The target was a MafI family immunity protein from Escherichia, possibly a single domain of it, with this sequence: MMTTATGIELKEFGENFHDRLSEDELNYALSYIDFGEEPLAFEILCDYICENDLVITKSEYEHLCSF

The starting nanobody, numbered sequentially along its chain, was: QVQLVESGGGPVEAGGSLRLSCAASGRTDSIDLFAWFRQAPGKEREFLSVLMWDRGVTSIADSVKGRFTMSRDPAKITVYLQMNGLKPEDTAVYYCAAGKPNYRISGFSESQYDDWGQGTQVTVSS

In silico complex, binder last:
């Protein structure tokens, strides 16, 4: 199983949240990418952003919308 | 500490089937990943499949896709490898592995897994 270009981009995007989400949250969400479950990984990451009331930049918001 | 015990290996004729089991015990509350690997004599250990415990989602190596299926028993901390259409080249020691996910490490890599079973021998005769 190979990681897709979308999966690589999503991992890189998620890495920007190191100081706003825990390692456990990032590991859980982003690990689904290796299972070919990029939509699920994205959904979990978005849920964590909302559940933690994270403040995101306009650039981050626009990036989320592009997935 | 997590202990993994594989079972269900043994001799089988070509074209036959086996189901391997891997039971986890000990401090299992942090395990999210289970994987199967195998090692044939004189070869490097080969990734076969991985399962994310929480949702039961699996990924399987192309070399065995369509013949091998990984599953779990949600009532136990046990994973299975169903092996169908076995061939002599499937002869190997089969290992169960467990770990906590680290997205910086491939789920297909041995280094993702902290705990390993002792292995169970599968021998496929022609």

All structures and binding outcomes were computed predictions, not measurements.

The first candidate carried R55S in CDR2 and was predicted to bind better than the starting design. The binder's R55 had rested against target residues Y32 and L40. Serine gave up L40 but stayed against Y32 and formed a hydrogen bond with it, while the binder's M52 gained contact with the target's Y28. A short polar side chain appeared to suit this aromatic patch better than a long charged one. R55S was carried forward.

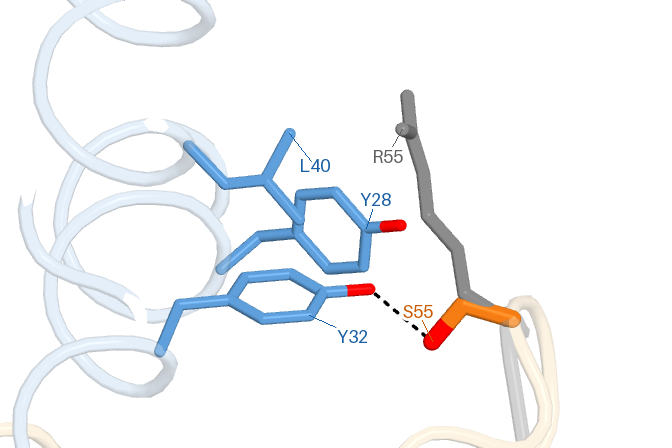
R55S near target residues Y28, Y32 and L40, with the old side chain in gray, the new one in orange and the target's residues in blue. Here and below, any dashes link polar atoms that lie close in one sampled model; the text follows the consensus of the predictions, so the two can differ.

Adding S59P, also in CDR2, resulted in a predicted loss of binding relative to the best design so far. Proline lay against the target's F35 as serine had. Elsewhere, the binder's V57 lost contact with F35 and its Y103 gained a backbone hydrogen bond to the target's K11. These shifts did not clearly explain the loss, although proline may have strained the local backbone. S59 was retained.

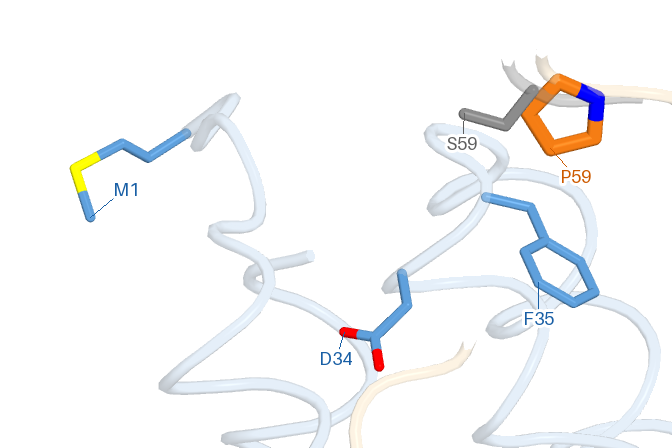
S59P with target residues M1, D34 and F35.

The pair V57R/R104G was computed to be detrimental to binding and was discarded. V57 in CDR2 had touched the target's Y32, F35 and E37, and R104 in CDR3 had formed a salt bridge with the target's E23. The candidate could not be placed reliably on the target. Glycine necessarily removed the salt bridge, but that effect could not be separated from the effect of arginine at position 57.

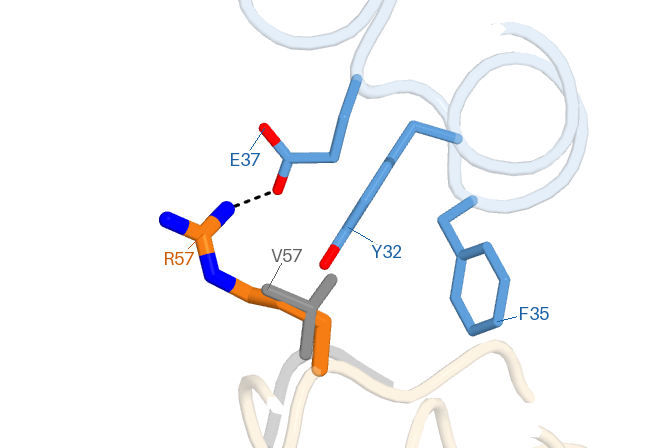
V57R with target residues Y32, F35 and E37.

The V50T/T58L form was predicted to grip the target about as tightly as the best design so far. Both positions lay in CDR2. Threonine, close to valine in size and shape, preserved the contact of position 50 with the target's F35, and position 58 only grazed that ring before and after. Neither replacement was kept.

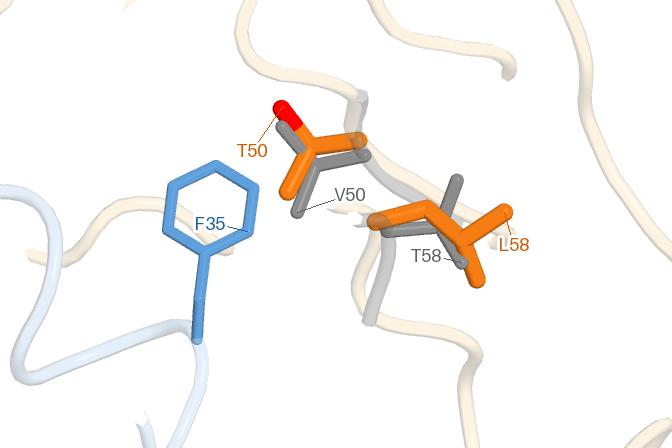
V50T/T58L beside the target's F35.

Following Y103F/F108V in CDR3, modelled binding again stayed about level. F103 kept the tyrosine's contacts with the target's E15, L26, N27 and L30 and its backbone hydrogen bond to N27, and it added both contact and a backbone hydrogen bond with K11. The smaller V108 lost the phenylalanine's contact with the target's D34 and merely brushed M1. The binder's G107 also lost its backbone hydrogen bond to D34, while its S59 reached M1. Gains and losses may have cancelled, and the pair was set aside.

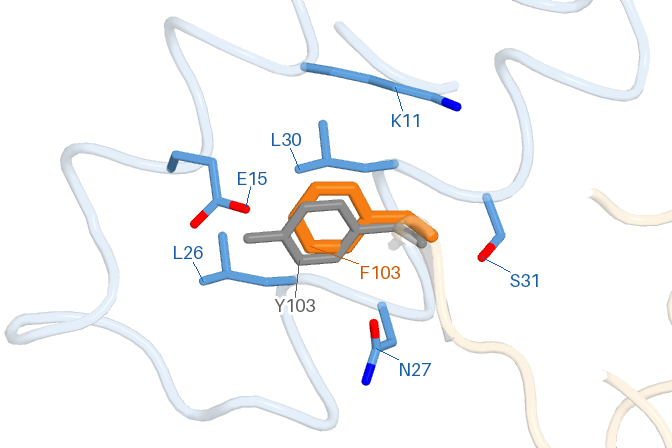
Y103F among target residues K11, E15, L26, N27, L30 and S31.

When L33G was made in CDR1, the binder was predicted to bind far worse. L33 had supplied a nonpolar surface for the target's F35, and with glycine no dependable binding arrangement emerged. Since this replacement was made alone, it showed that the leucine mattered, probably by helping to enclose F35 or by supporting the neighbouring loops. L33 was retained.

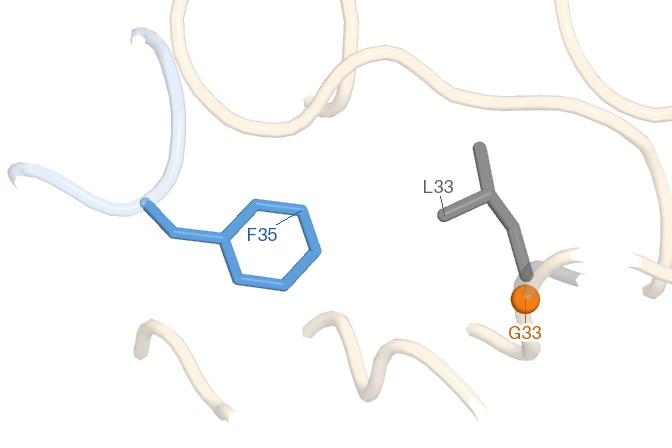
L33G beside the target's F35, with the candidate laid onto the earlier design's pose.

Giving the binder R104E/G107D resulted in a large predicted loss of binding. In CDR3, R104 had paired with the target's E23, and G107 had made a backbone hydrogen bond to the target's D34. No trustworthy complex was obtained afterwards. Each replacement put a negative charge where an acidic target residue had been the partner, so repulsion was a plausible cause, though neither was tested alone. Both were dropped.

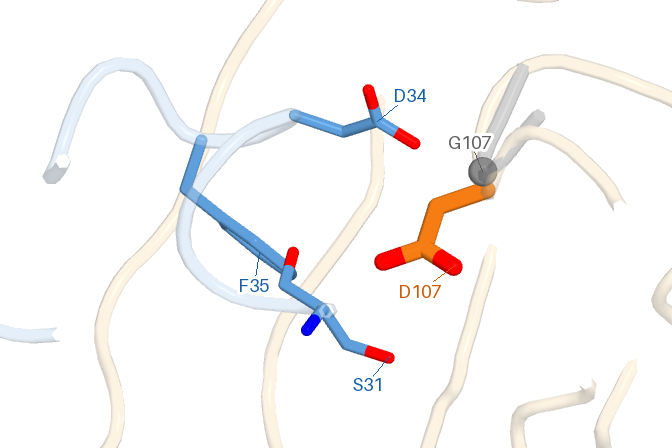
G107D near target residues S31, D34 and F35, with the candidate laid onto the earlier design's pose.

The CDR2 pair L51R/V57I was detrimental to predicted binding and was not kept. L51 had made only marginal contact with the target's F35, whereas V57 had lain against Y32, F35 and E37. The candidate's position on the target was uncertain, so contacts offered no explanation. Isoleucine was a modest change, and a charge at position 51 may have disturbed the nanobody's own packing, but the two effects were not separated.

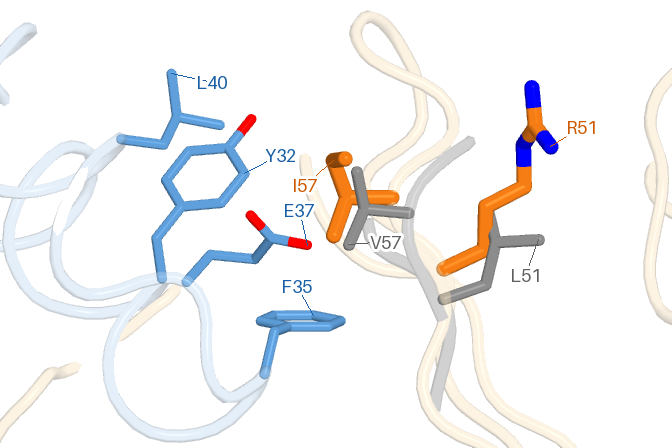
L51R/V57I with target residues Y32, F35, E37 and L40.

The Y103H/F108I form was predicted to hold the target far less tightly, and it was discarded. Y103 had covered the target's E15, L26, N27 and L30, and F108 had met its D34. No reliable complex was modelled. A smaller, more polar ring probably matched the two leucines poorly, although the loss of the aromatic ring at position 108 may have contributed.

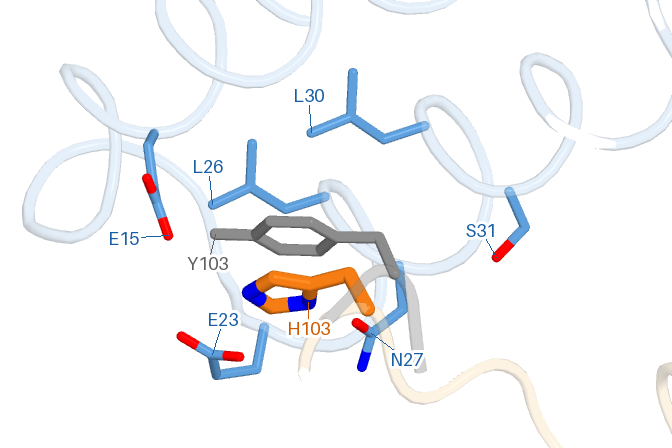
Y103H with target residues E15, E23, L26, N27, L30 and S31, with the candidate laid onto the earlier design's pose.

Following Y103R alone, the target was predicted to be bound far more weakly than by the best design so far. The candidate had no well-defined placement. Although the target's acidic E15 bordered the site, a flexible, charged side chain apparently could not stand in for a flat ring against the target's L26 and L30. The tyrosine stayed.

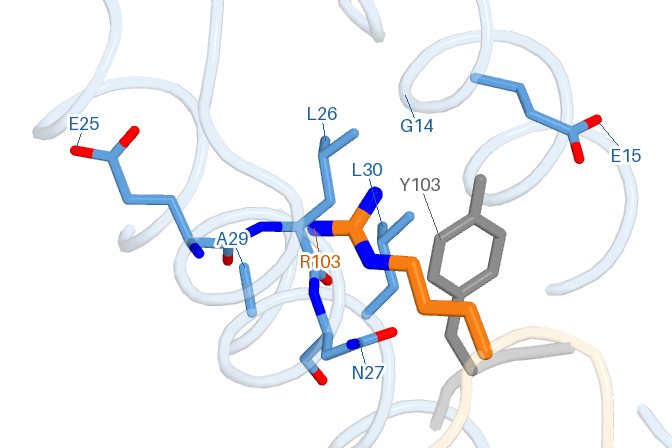
Y103R near target residues E15, L26, N27 and L30, with the candidate laid onto the earlier design's pose.

With M52Q made in CDR2, the binder was expected to bind about equally well. Methionine had touched the target's Y28, Y32 and F35. Glutamine, similar in length but polar, lost Y28, kept the other contacts and formed a hydrogen bond to Y32. The exchange appeared to be even, and M52 was retained.

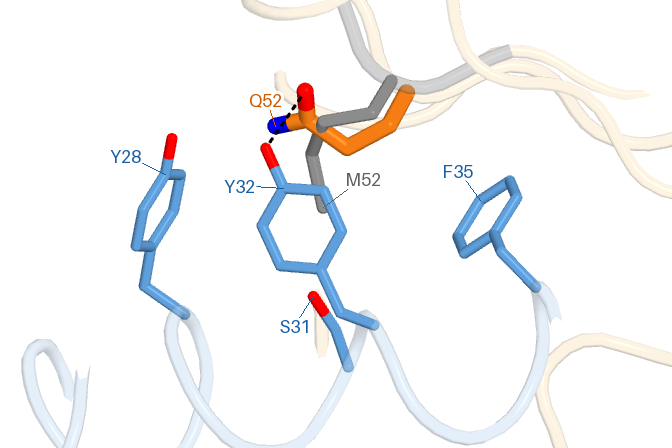
M52Q with target residues Y28, S31, Y32 and F35.

Taking on S59R/G107R led to a predicted loss of binding, and the pair was dropped. S59 had sat against the target's F35, and G107 had made its backbone hydrogen bond to the target's D34. The new complex was too uncertain to interpret. Positive charge near D34 evidently did not guarantee a gain, but which arginine was responsible remained unknown.

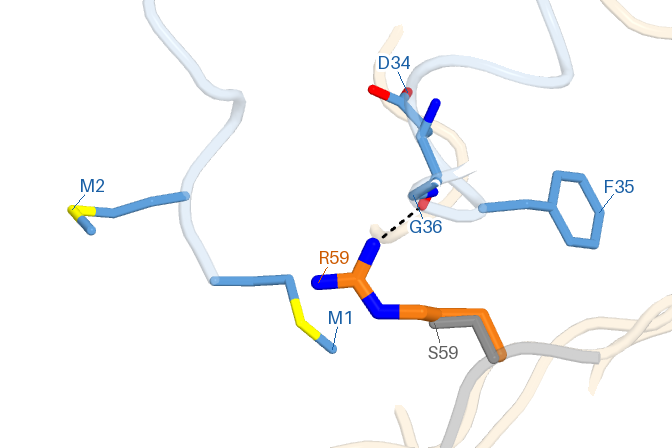
S59R with target residues M1, M2, D34, F35 and G36.

For predicted binding, V57K was roughly neutral. Lysine kept the valine's contacts with the target's Y32 and E37 and formed a salt bridge with E37, but it no longer touched F35. The new charge pair may only have offset the lost nonpolar contact. Position 57 could therefore accept a positive charge, but V57 was kept.

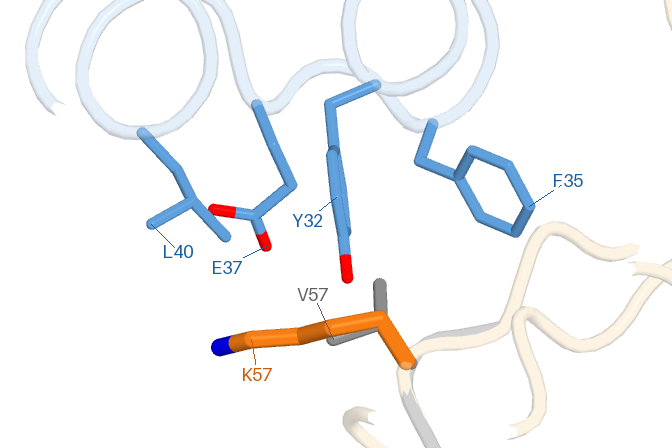
V57K with target residues Y32, F35, E37 and L40.

The S59Y/Y103N form was computed to grip about as tightly as the best design so far, but in a different pose. Binder position 59 left the target's F35 and, as tyrosine, met the target's T57, K58 and Y61. N103 made no consistent contact, in place of the tyrosine's broad contact around the target's L26 and L30. The result thus gave no evidence that asparagine suited the original site, and the candidate was not pursued.

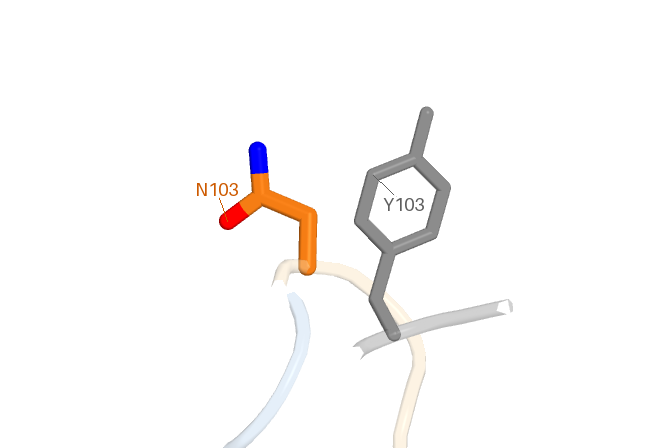
Y103N, with the old binder laid onto the new pose and no target residue close enough to be drawn.

Following Y103S/S106R in CDR3, predicted binding was far worse, and neither replacement was kept. Serine removed the ring that had spanned the target's E15, L26, N27 and L30, while arginine added bulk at a position that had only skimmed the target's D34. No credible pose was found. Loss of the ring was a likely contributor, given the result for Y103R, but S106R was not tested separately.

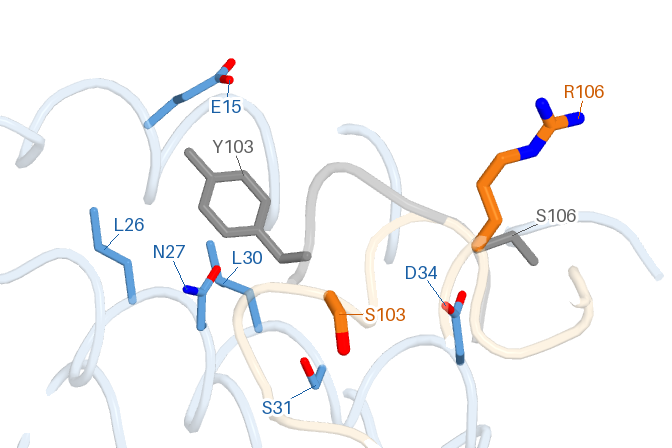
Y103S/S106R with target residues E15, L26, N27, L30, S31 and D34, with the candidate laid onto the earlier design's pose.

When D54S/Y103F was made, the binder was predicted to bind far better. In CDR2, D54 had been making only slight contact with the target's Y28, whereas serine formed a hydrogen bond to it and removed a negative charge facing an acidic target. F103 again kept the tyrosine's contacts and added contact and a backbone hydrogen bond with the target's K11. Y103F had been neutral alongside F108V, so either that partner had masked a benefit or D54S supplied much of this one. Both replacements were carried forward with R55S.

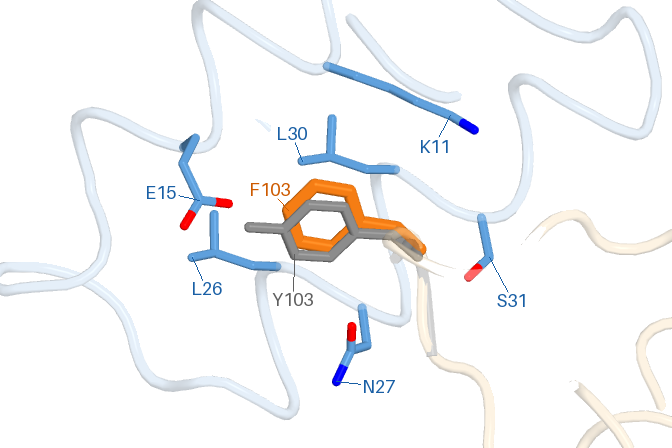
Y103F, from the D54S/Y103F candidate, with target residues K11, E15, L26, N27, L30 and S31.

Adding G107I/F108W in CDR3 resulted in a predicted improvement in binding. I107 preserved the backbone hydrogen bond to the target's D34, and its side chain lay against D34 and F35. W108 kept the phenylalanine's contacts with the target's M1 and D34 and extended to M2. Both larger side chains appeared to cover additional surface without disturbing the loop, though their shares of the gain were unknown. The pair joined the best design so far.

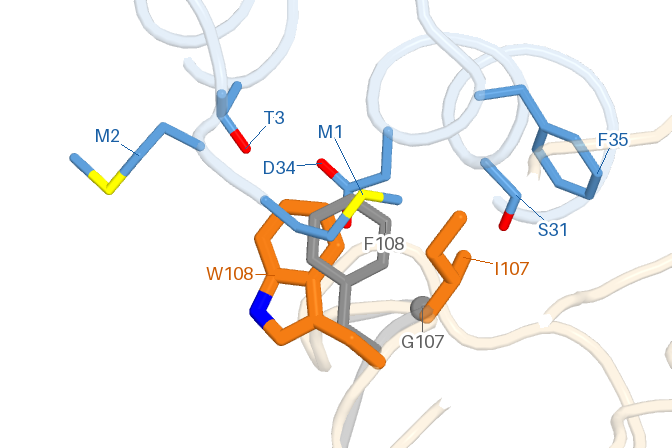
G107I/F108W with target residues M1, M2, T3, S31, D34 and F35.

The CDR3 pair N102S/F103L was strongly detrimental to modelled binding and was discarded. Position 102 had been peripheral, grazing the target's N27 and S31 before and only N27 after. L103 retained N27, including the backbone hydrogen bond, and L30, but lost K11, E15 and L26. The binder's R104 also lost its salt bridges to the target's E15 and E23, and its W108 lost M2. New contacts from the binder's V57 to F35 and P101 to S31 did not compensate. The pattern suggested that a nonpolar side chain lacking the ring's reach was insufficient, although N102S may have contributed.

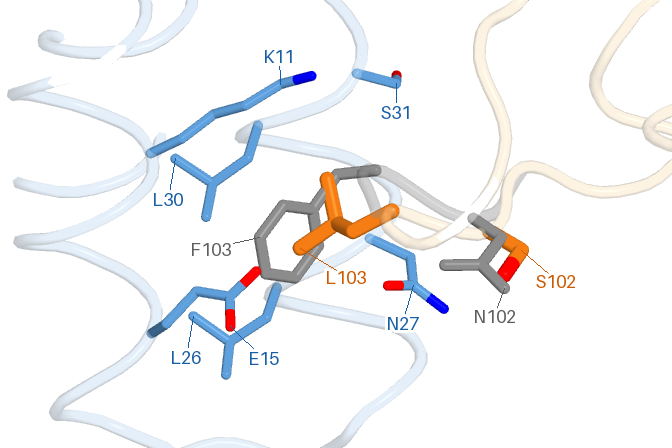
N102S/F103L with target residues K11, E15, L26, N27, L30 and S31.

The V50W/I107L form was predicted to grip the target far less tightly. V50 and I107 had both touched the target's F35, with I107 also engaging D34, and the candidate could not be positioned with confidence. Tryptophan may have overfilled a space that had accommodated valine or threonine, but the altered branching at position 107 could also have mattered. Neither replacement was kept.

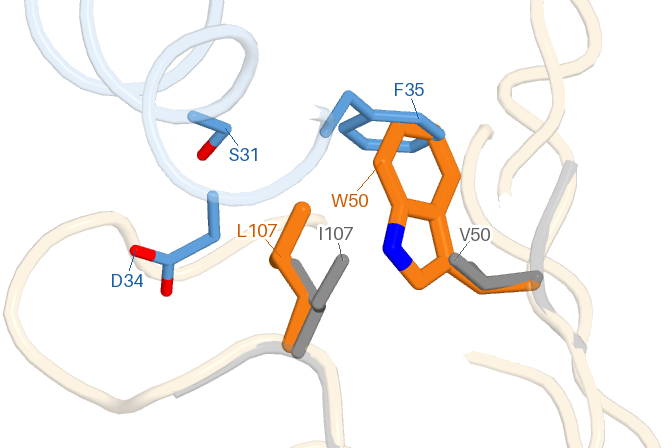
V50W/I107L with target residues S31, D34 and F35, with the candidate laid onto the earlier design's pose.

The best design overall carried D54S/R55S/Y103F/G107I/F108W. Its interface was modelled with confidence, and it was predicted to bind far better than the starting design. Its sequence was: QVQLVESGGGPVEAGGSLRLSCAASGRTDSIDLFAWFRQAPGKEREFLSVLMWSSGVTSIADSVKGRFTMSRDPAKITVYLQMNGLKPEDTAVYYCAAGKPNFRISIWSESQYDDWGQGTQVTVSS

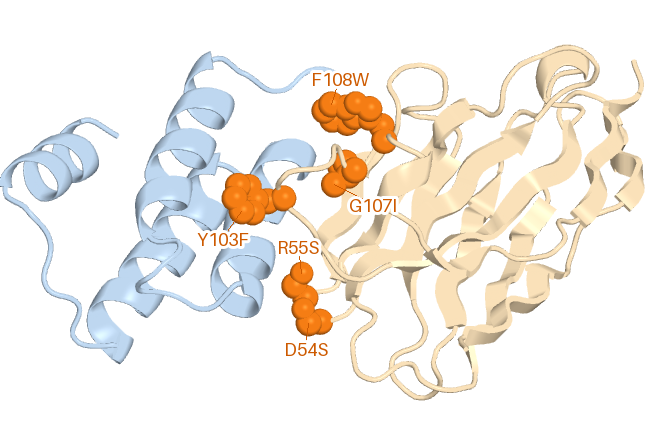
The whole final complex, with the target in pale blue, the binder in pale orange and the side chains that differ from the start as orange spheres.

Taken together, the predictions favored a binder that covered the target's helical surface from both CDR2 and CDR3. The target's F35 was surrounded by the binder's L33, V50, M52, V57, S59 and I107. Here the predictions favored keeping leucine at 33 and a compact side chain at 50, while glutamine at 52 and lysine at 57 were tolerated without gain. Serines at binder positions 54 and 55 supplied hydrogen bonds to the target's Y28 and Y32, although only R55S was shown to help by itself.

In CDR3, the predictions favored an aromatic ring at 103, with phenylalanine lying across the target's K11, E15, L26, N27 and L30, and backbone hydrogen bonds tying P101 and F103 to N27. The binder's K100 paired with the target's D24, and its R104 with E15 and E23, which argued for keeping both positive. Isoleucine at 107 together with tryptophan at 108 was favored over the target's D34, F35, M1 and M2, with the framework's F47 also meeting M1.

The predictions disfavored glycine at 33, proline at 59 and arginine at 103. On the less direct evidence of paired replacements, they also disfavored smaller or more polar side chains at 103 in this pose, loss of the positive charge at 104, charged residues at 107 and a bulky ring at 50.